Antibody mutants against a Leptospira molybdopterin synthase sulfur carrier subunit

Target, the molybdopterin synthase sulfur carrier subunit from Leptospira: MEVAVKTFGILKDHFQSDFVLNLESPVRVLDVVDEMRKKKPETSQILEVSLWAVQDKMVGADRIVVEGETVLILPPLSGG

Starting antibody Fv, numbered sequentially along each chain: VH: QVQLKESGPGLVAPSQSLSITCTVSGFSLTDYDVNWVRQPPGKGLEWLGMITRLGNTYYNSALKSRLSISKDNSKSQVFLKMNSLHTDDTARYYCARQDGTVLDYWGQGTTLTVSS VL: DIQMTQSPASLSASVGETVTITCRASGNISIIVAWYQQKQGKSPQLLVYYASRLADGVPSRFSGSGSGTQYSLKINSLQPEDFGSYYCQHGWDDPLTFGGGTKLEIK

Predicted structure:
């Protein structure tokens, strides 16, 4: 299953802003985040505190991703 | 603490060029993008352009032919240049730090008046 | 480029009233919307990001909502310090763009 991902903020320094992951169905949001962590372990802390959105709604890690959906990875504001 | 401060000429004649400097402190220009936004008297905010932490620039398409943004990371300065000024360019000019998708810290702005 | 259309352009209200300001994007911006407050003579300040999350120190009488292309900022029980101008801004892709602004005046 191909899962589209869009990153924002500091995550764009580590990942492309838009990319696709290939994961075995069923895919949870957590599986997307875990794959990102495996690819870029230095982002683990940022990913741990990030929020996620699918279909214009904030979602939890257990949300099942449907084919054609895009998962947004929304880091917290870094502040000063 | 994060600060941005704009410095410019104040008054400029039409057809001349503008140069405004944004001096930043409390963060590195290699870590954050910086945006330029202006506000004509009594009017709303108009985005002019930005320079990314990697040095890439993007401009308001309506103004692109007249704008140039650059920076010096070691001096913590971002520069806005605008050519061929006319009286419509009279505004307060802001630089603002971009954090993710938002402009989280803004300078106080500097006023440019374009008049003969 | 994505354009932001903000309404109303101006609004008069009394202390204690509830007001709503809206923004419409010319394309889907999937909750990547910020709202700013600008008091007379001051720089803009961030109020809301990701459509509905309050920035630090922002009173809970402010709330944001919306999805797709339609977004709103609501101010419950207006206080004297809330009068000023409000701007929406999308951050979905480059360039960032602002709405035209809403001037909120005391009635």
């Amino acid at each position: 299953m191909e899962v589209a991902v869009k990153t924002f903020g500091i995550l764009k320094d580590h990942f492309q802003s838009d990319f696709v992951l290939n994961l075995e169905s069923p895919v949870r949001v957590l599986d997307v985040v875990d794959e990102m962590r495996k690819k870029k372990p230095e982002t683990s802390q940022i990913l741990e505190v990030s929020l996620w959105a699918v279909q214009d709604k904030m979602v939890g890690a257990d949300r099942i991703v449907v084919e054609g959906e895009t998962v947004l990875i929304l880091p917290p504001l870094s502040g000063g | 603490q994060v600060q941005l401060k704009e410095s410019g000429p104040g008054l400029v004649a039409p057809s001349q060029s503008l140069s405004i400097t944004c001096t930043v402190s409390g963060f590195s220009l290699t870590d954050y993008d910086v945006n330029w936004v202006r506000q004509p008297p009594g009017k709303g905010l108009e985005w002019l352009g930005m320079i990314t932490r990697l040095g890439n620039t993007y401009y308001n398409s309506a103004l692109k032919s007249r704008l140039s943004i650059s920076k010096d990371n070691s001096k913590s300065q971002v520069f806005l240049k605008m050519n061929s000024l006319h009286t419509d360019d009279t505004a307060r000019y802001y630089c603002a730090r971009q954090d993710g998708t938002v402009l989280d810290y803004w300078g106080q702005g500097t006023t440019l008046t374009v008049s003969s | 480029d994505i354009q932001m259309t903000q309404s109303p352009a101006s609004l008069s209200a009394s202390v204690g009233e509830t007001v709503t300001i809206t923004c419409r994007a010319s394309g889907n911006i999937s909750i990547i919307v910020a709202w700013y407050q600008q008091k007379q003579g001051k720089s803009p300040q961030l109020l809301v990001y990701y459509a509905s999350r309050l920035a630090d120190g922002v009173p809970s009488r402010f709330s944001g909502s919306g999805s797709g292309t339609q977004y709103s900022l609501k101010i419950n029980s207006l206080q004297p310090e809330d009068f000023g101008s409000y701007y929406c801004q999308h951050g979905w892709d480059d360039p960032l763009t602002f709405g035209g602004g809403t001037k909120l005046e005391i009635k």

All structures and binding effects here are computed, not measured.

Mutant 1 is heavy R97T/light N28K. Heavy Arg97 hydrogen-bonds to the backbone of target Gly79, and light Asn28 grazes target Asp56. The predicted verdict is stabilizing for binding, so this becomes the incumbent. Neither new side chain touches the target steadily, leaving the gain unexplained by contacts.

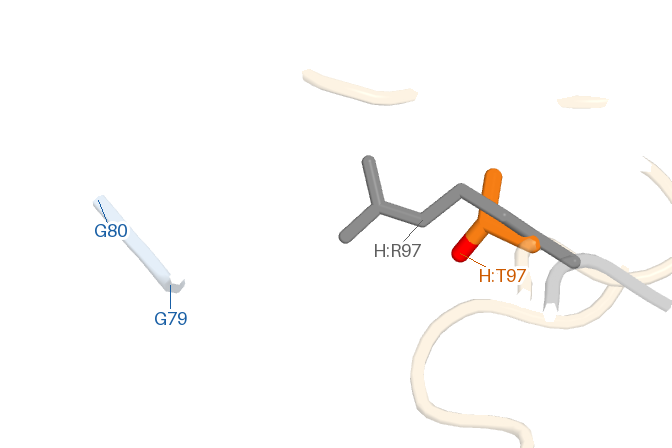
Heavy R97T near target Gly79 and Gly80, with the old side chain gray, the new one orange and target residues blue. These views use one predicted model apiece and draw its polar contacts as dashes; only those that persist from model to model count as bonds in the text.

Mutant 2 is light Y50V/R53Y. Light Tyr50 lies against target Met58 and Leu74 and hydrogen-bonds to the Pro75 backbone, while light Arg53 rests on target Leu51 and Met58. The modeled complex suggests looser binding than the incumbent's. Tyrosine at 53 keeps the arginine's partners, but valine at 50 hardly reaches the target and has no hydroxyl, making it the likelier cause.

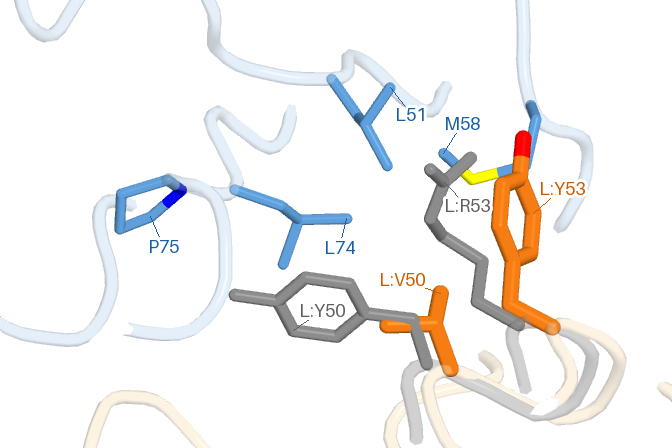
Light Y50V/R53Y with target Leu51, Met58, Leu74 and Pro75.

Mutant 3 is light R53N/G91T. Light Arg53 covers target Leu51 and Met58, and light Gly91 brushes target Phe8. These mutations are predicted to leave the antibody binding less tightly. Asparagine makes no lasting contact and threonine still only brushes Phe8. Uncovering the hydrophobic pair may cost more than light Ile32 gains by reaching target Leu72 and Leu74.

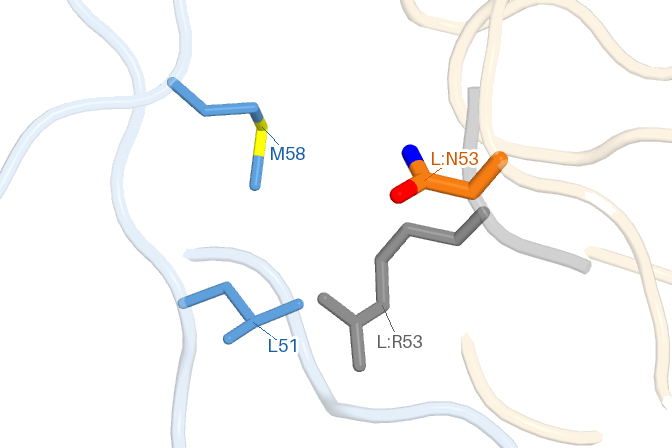
Light R53N with target Leu51 and Met58.

Mutant 4 is heavy T101L/V102Y with light I32W. Heavy Thr101 and light Ile32 both sit against target Phe8, and heavy Val102 skims target Leu77. After these mutations, the antibody is predicted to hold on far more loosely than the incumbent. The leucine adds target Pro75, the tryptophan trades Phe8 for Ala53, Met58, Leu72 and Leu74, and the tyrosine finds no steady partner. The added bulk seems to shift the antibody, since heavy Arg53 loses its salt bridge to target Asp13 and heavy Asp99 its hydrogen bond to target Gly79.

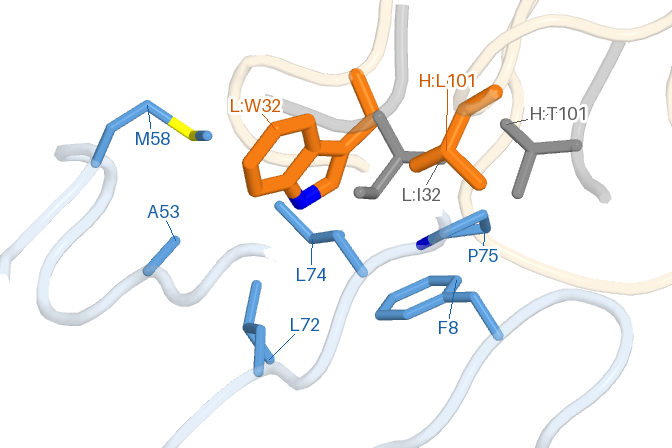
Light I32W and heavy T101L among target Phe8, Ala53, Met58, Leu72, Leu74 and Pro75.

Mutant 5 is light I31N/G91M. Light Ile31 nestles against target Ala53, Asp56 and Met58, while light Gly91 is just within reach of target Phe8. The computed verdict is strongly destabilizing for binding. Asparagine hydrogen-bonds to the Asp56 backbone but gives up Ala53 and Met58, and light Gly68 loses its backbone bond to Asp56. Methionine gains nothing at Phe8. A polar side chain at 31 may suit this partly greasy patch poorly.

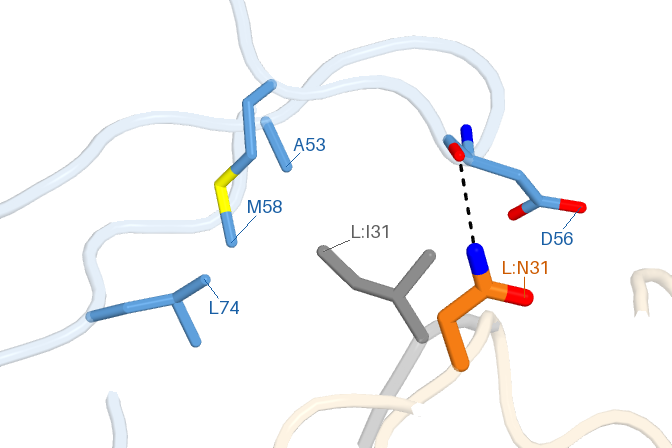
Light I31N with target Ala53, Asp56, Met58 and Leu74.

Mutant 6 is heavy Y32F/R53K with light G91S. Heavy Tyr32 grazes target Ser78, heavy Arg53 forms the salt bridge to target Asp13, and light Gly91 brushes target Phe8. The modeled complex suggests that this combination loosens binding. Phenylalanine still grazes Ser78 and lysine keeps the bridge, but serine has no steady contact and light Ile31 slips off target Met58. These small shifts point to no clear cause.

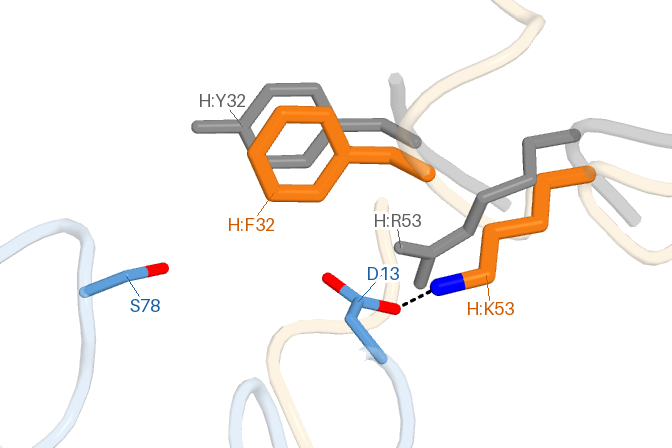
Heavy Y32F/R53K with target Asp13 and Ser78, the old binder laid onto the new pose.

Mutant 7 is heavy Y32F/R53P with light I32R. Heavy Tyr32 skims target Ser78, heavy Arg53 pairs with target Asp13, and light Ile32 leans on target Phe8. The antibody is expected to bind far less tightly. The model cannot place it reliably, so new contacts are unknown. Proline cannot form the salt bridge and arginine brings charge to a hydrophobic surface, and either might be responsible.

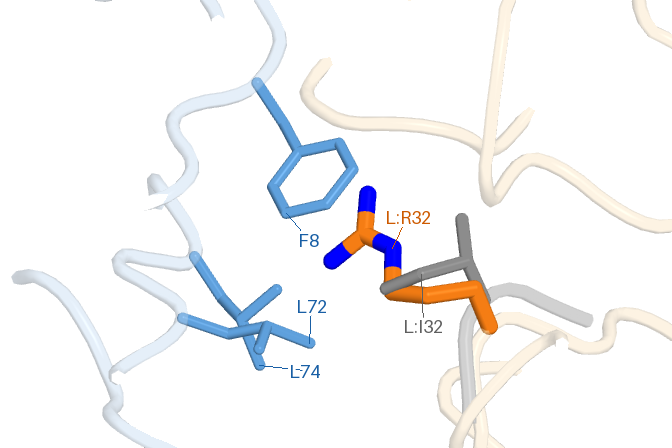
Light I32R with target Phe8, Leu72 and Leu74.

Mutant 8 is heavy Y32F/G100Q. Heavy Tyr32 and Gly100 make only glancing contact with target Ser78 and Gly9, respectively. With these mutations, the predicted grip is tighter than the incumbent's, and both carry forward. Glutamine fits against target Gly9, Pro75 and Leu77 and hydrogen-bonds to the backbones of Ile10 and Pro76. Phenylalanine changes little, so the likely source is the long amide side chain bridging two target segments, although it is not tested alone.

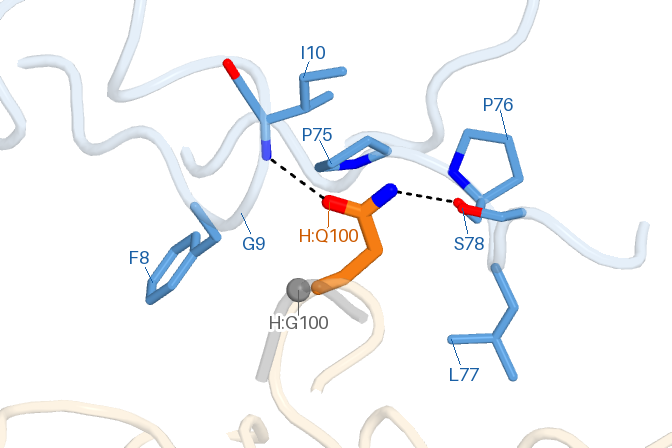
Heavy G100Q between target Phe8 to Ile10 and Pro75 to Ser78.

Mutant 9 is light K28N/I31V. Light Lys28 has no steady partner, and light Ile31 touches target Ala53, Asp56 and Met58. The change is predicted to destabilize binding. The restored asparagine hydrogen-bonds to Asp56, but valine keeps only Asp56 and light Gly68 loses its bond there. Light Asp93 also loses a salt bridge to target Lys6. The loop may sit differently, and neither mutation can be blamed alone.

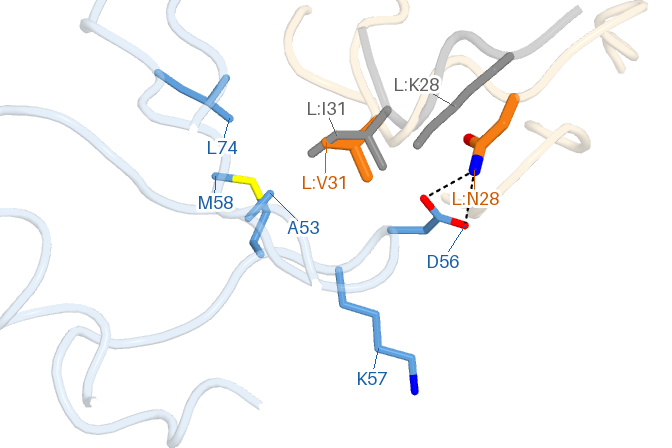
Light K28N/I31V with target Ala53, Asp56, Lys57, Met58 and Leu74.

Mutant 10 is heavy R53F/light Y50L. Heavy Arg53 pairs with target Asp13, while light Tyr50 covers target Met58 and Leu74 and bonds to the Pro75 backbone. The modeled complex suggests much looser binding. Phenylalanine meets target Ile10, Asp13 and His14, and leucine keeps Met58 and Leu74, but the salt bridge and hydrogen bond are gone. Heavy Gln100 also swaps its bonds to target Ile10 and Pro76 for Pro75. Hydrophobic contact apparently cannot replace these polar anchors.

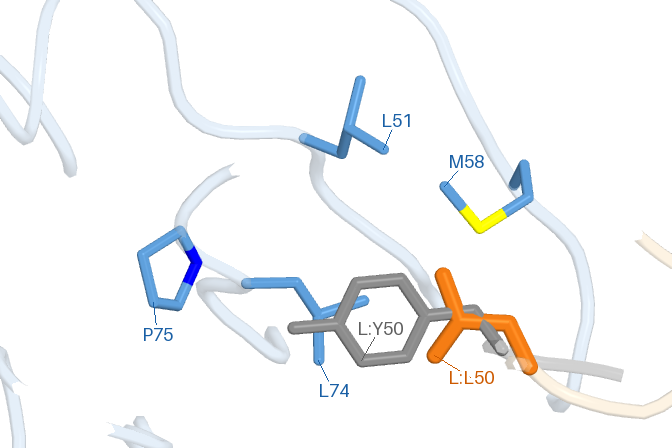
Light Y50L with target Leu51, Met58, Leu74 and Pro75.

Mutant 11 is heavy T97R with light I31V/A55L. Heavy Thr97 and light Ala55 make no steady contact, and light Ile31 meets target Ala53, Asp56 and Met58. The antibody is now predicted to bind more tightly, and this becomes the incumbent. Arginine regains the target Gly79 backbone, heavy Val2 settles against target Gly80, and leucine grazes target Leu77. Valine keeps Asp56 and Met58. Fuller contact with the target's tail may explain the gain, but mutant 1 improved while losing this arginine and mutant 9 worsened with this valine, so credit is uncertain.

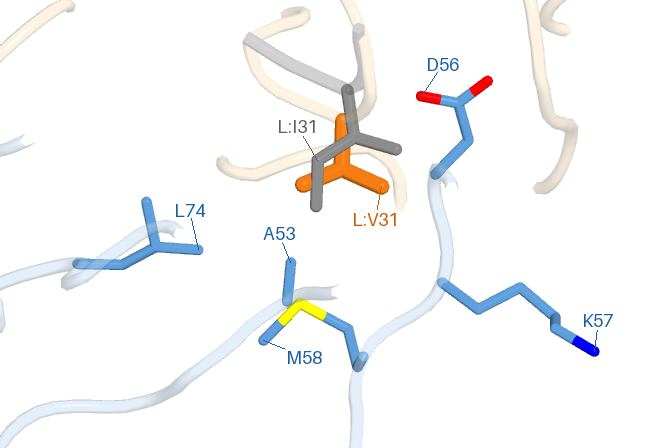
Light I31V with target Ala53, Asp56, Lys57, Met58 and Leu74.

Mutant 12 is heavy F32H/R53F with light S30G. Heavy Phe32 rests on target Ser78, heavy Arg53 bridges to target Asp13, and light Ser30 hydrogen-bonds to target Asp56. Afterward, the antibody is expected to hold on far more loosely than the incumbent. Histidine and glycine make only faint contact, and phenylalanine touches Asp13 without balancing its charge. Losing polar partners for both aspartates is a plausible cause.

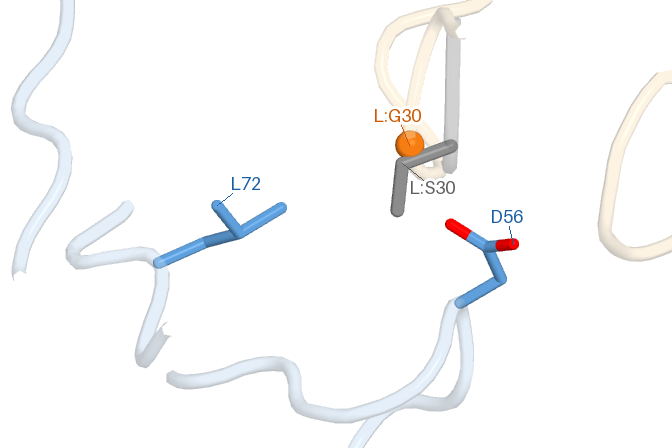
Light S30G with target Asp56 and Leu72.

Mutant 13 is heavy F32D/light I32W. Heavy Phe32 lies against target Ser78, and light Ile32 against target Phe8. The predicted verdict is strongly destabilizing, and no trustworthy binding arrangement emerges. Tryptophan at light 32 also featured in the large loss of mutant 4, which hints at crowding, but the aspartate could contribute too.

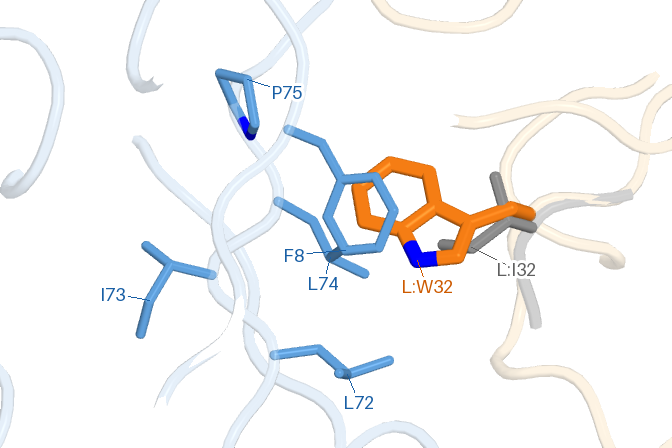
Light I32W with target Phe8 and Leu72 to Pro75, the mutant laid onto the earlier design's pose.

Mutant 14 is heavy Q100N/T101A. Heavy Gln100 spans target Gly9, Ile10, Pro75 and Leu77, bonding to the Ile10 and Pro76 backbones, and heavy Thr101 touches target Phe8. The modeled complex suggests that the pair greatly loosens binding. Asparagine bonds to the Pro75 and Pro76 backbones but no longer reaches Gly9 or Ile10, and alanine lets go of Phe8. Heavy Asp99 also loses its bond to target Gly79. Both replacements seem too short to engage the segment around Phe8.

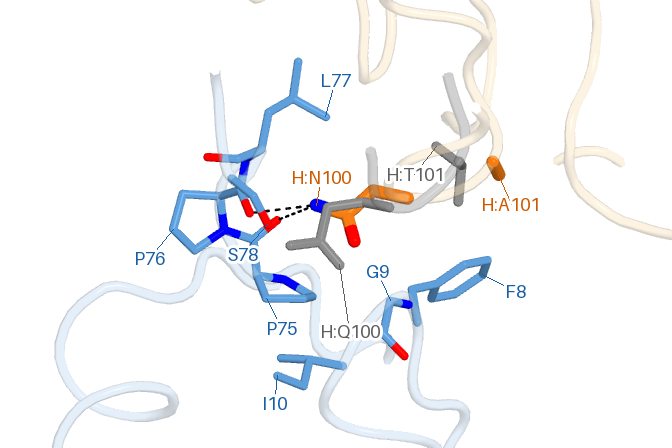
Heavy Q100N/T101A between target Phe8 to Ile10 and Pro75 to Ser78.

Mutant 15 is light S30T/Y50L/L55I. Light Ser30 hydrogen-bonds to target Asp56, light Tyr50 covers target Leu74 and Pro75 and bonds to the latter's backbone, and light Leu55 grazes target Leu77. The predicted binding is far less tight. Threonine touches Asp56 and target Leu72 without the hydrogen bond, leucine keeps only Leu74, and isoleucine changes little. As in mutant 10, heavy Gln100 loses its bond to target Ile10, suggesting that the tyrosine helps position it.

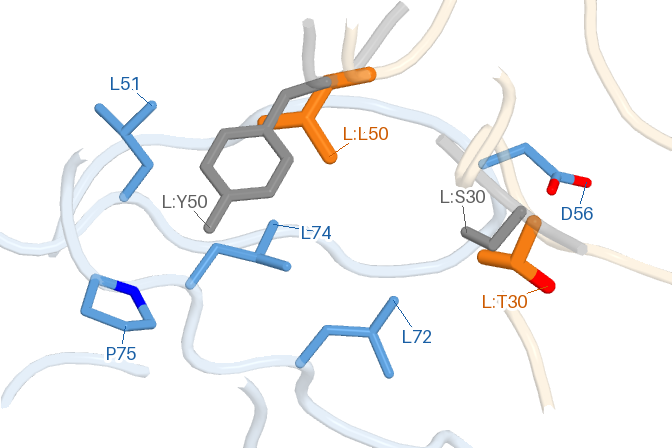
Light S30T/Y50L with target Leu51, Asp56, Leu72, Leu74 and Pro75.

The best design is mutant 11, which differs from the start by heavy Y32F/G100Q and light N28K/I31V/A55L. It is predicted to bind far better than the start, with a confidently modeled interface.

Final sequence: VH: QVQLKESGPGLVAPSQSLSITCTVSGFSLTDFDVNWVRQPPGKGLEWLGMITRLGNTYYNSALKSRLSISKDNSKSQVFLKMNSLHTDDTARYYCARQDQTVLDYWGQGTTLTVSS VL: DIQMTQSPASLSASVGETVTITCRASGKISVIVAWYQQKQGKSPQLLVYYASRLLDGVPSRFSGSGSGTQYSLKINSLQPEDFGSYYCQHGWDDPLTFGGGTKLEIK

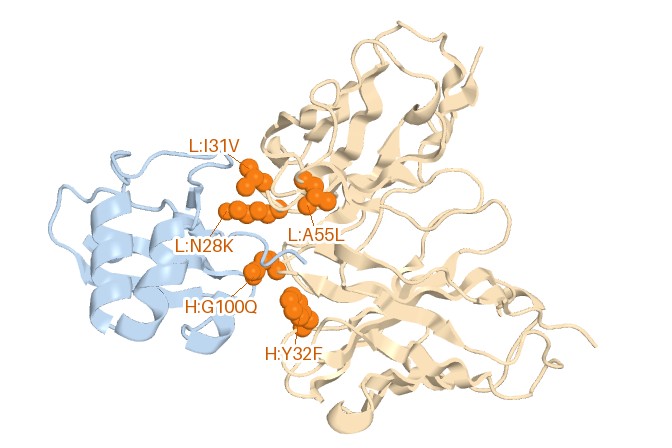
The final complex, with the target pale blue, the binder pale orange and side chains that differ from the start as orange spheres.

The predictions favor a binder that hydrogen-bonds to the target's exposed backbone. Heavy Gln100 links target Ile10 and Pro76, heavy Asp99 and Arg97 hold the tail at Ser78 and Gly79, and light Tyr50 reaches Pro75 while covering Leu74. Target Asp13 appears to want a positive partner, here heavy Arg53, and target Asp56 a small hydrogen-bond donor, here light Ser30.

On the hydrophobic surface, the predictions favor moderate size: light Ile32 and heavy Thr101 beside light Trp92 at target Phe8, a branched nonpolar residue at light 31 by target Met58, and a long side chain at light 53 over target Leu51. They argue against bulk or charge at light 32, aliphatic replacements for light Tyr50, an uncharged heavy 53, shortening heavy 100 and 101, and replacing light Gly91. Every mutation was tested alongside others, so these preferences remain inferences.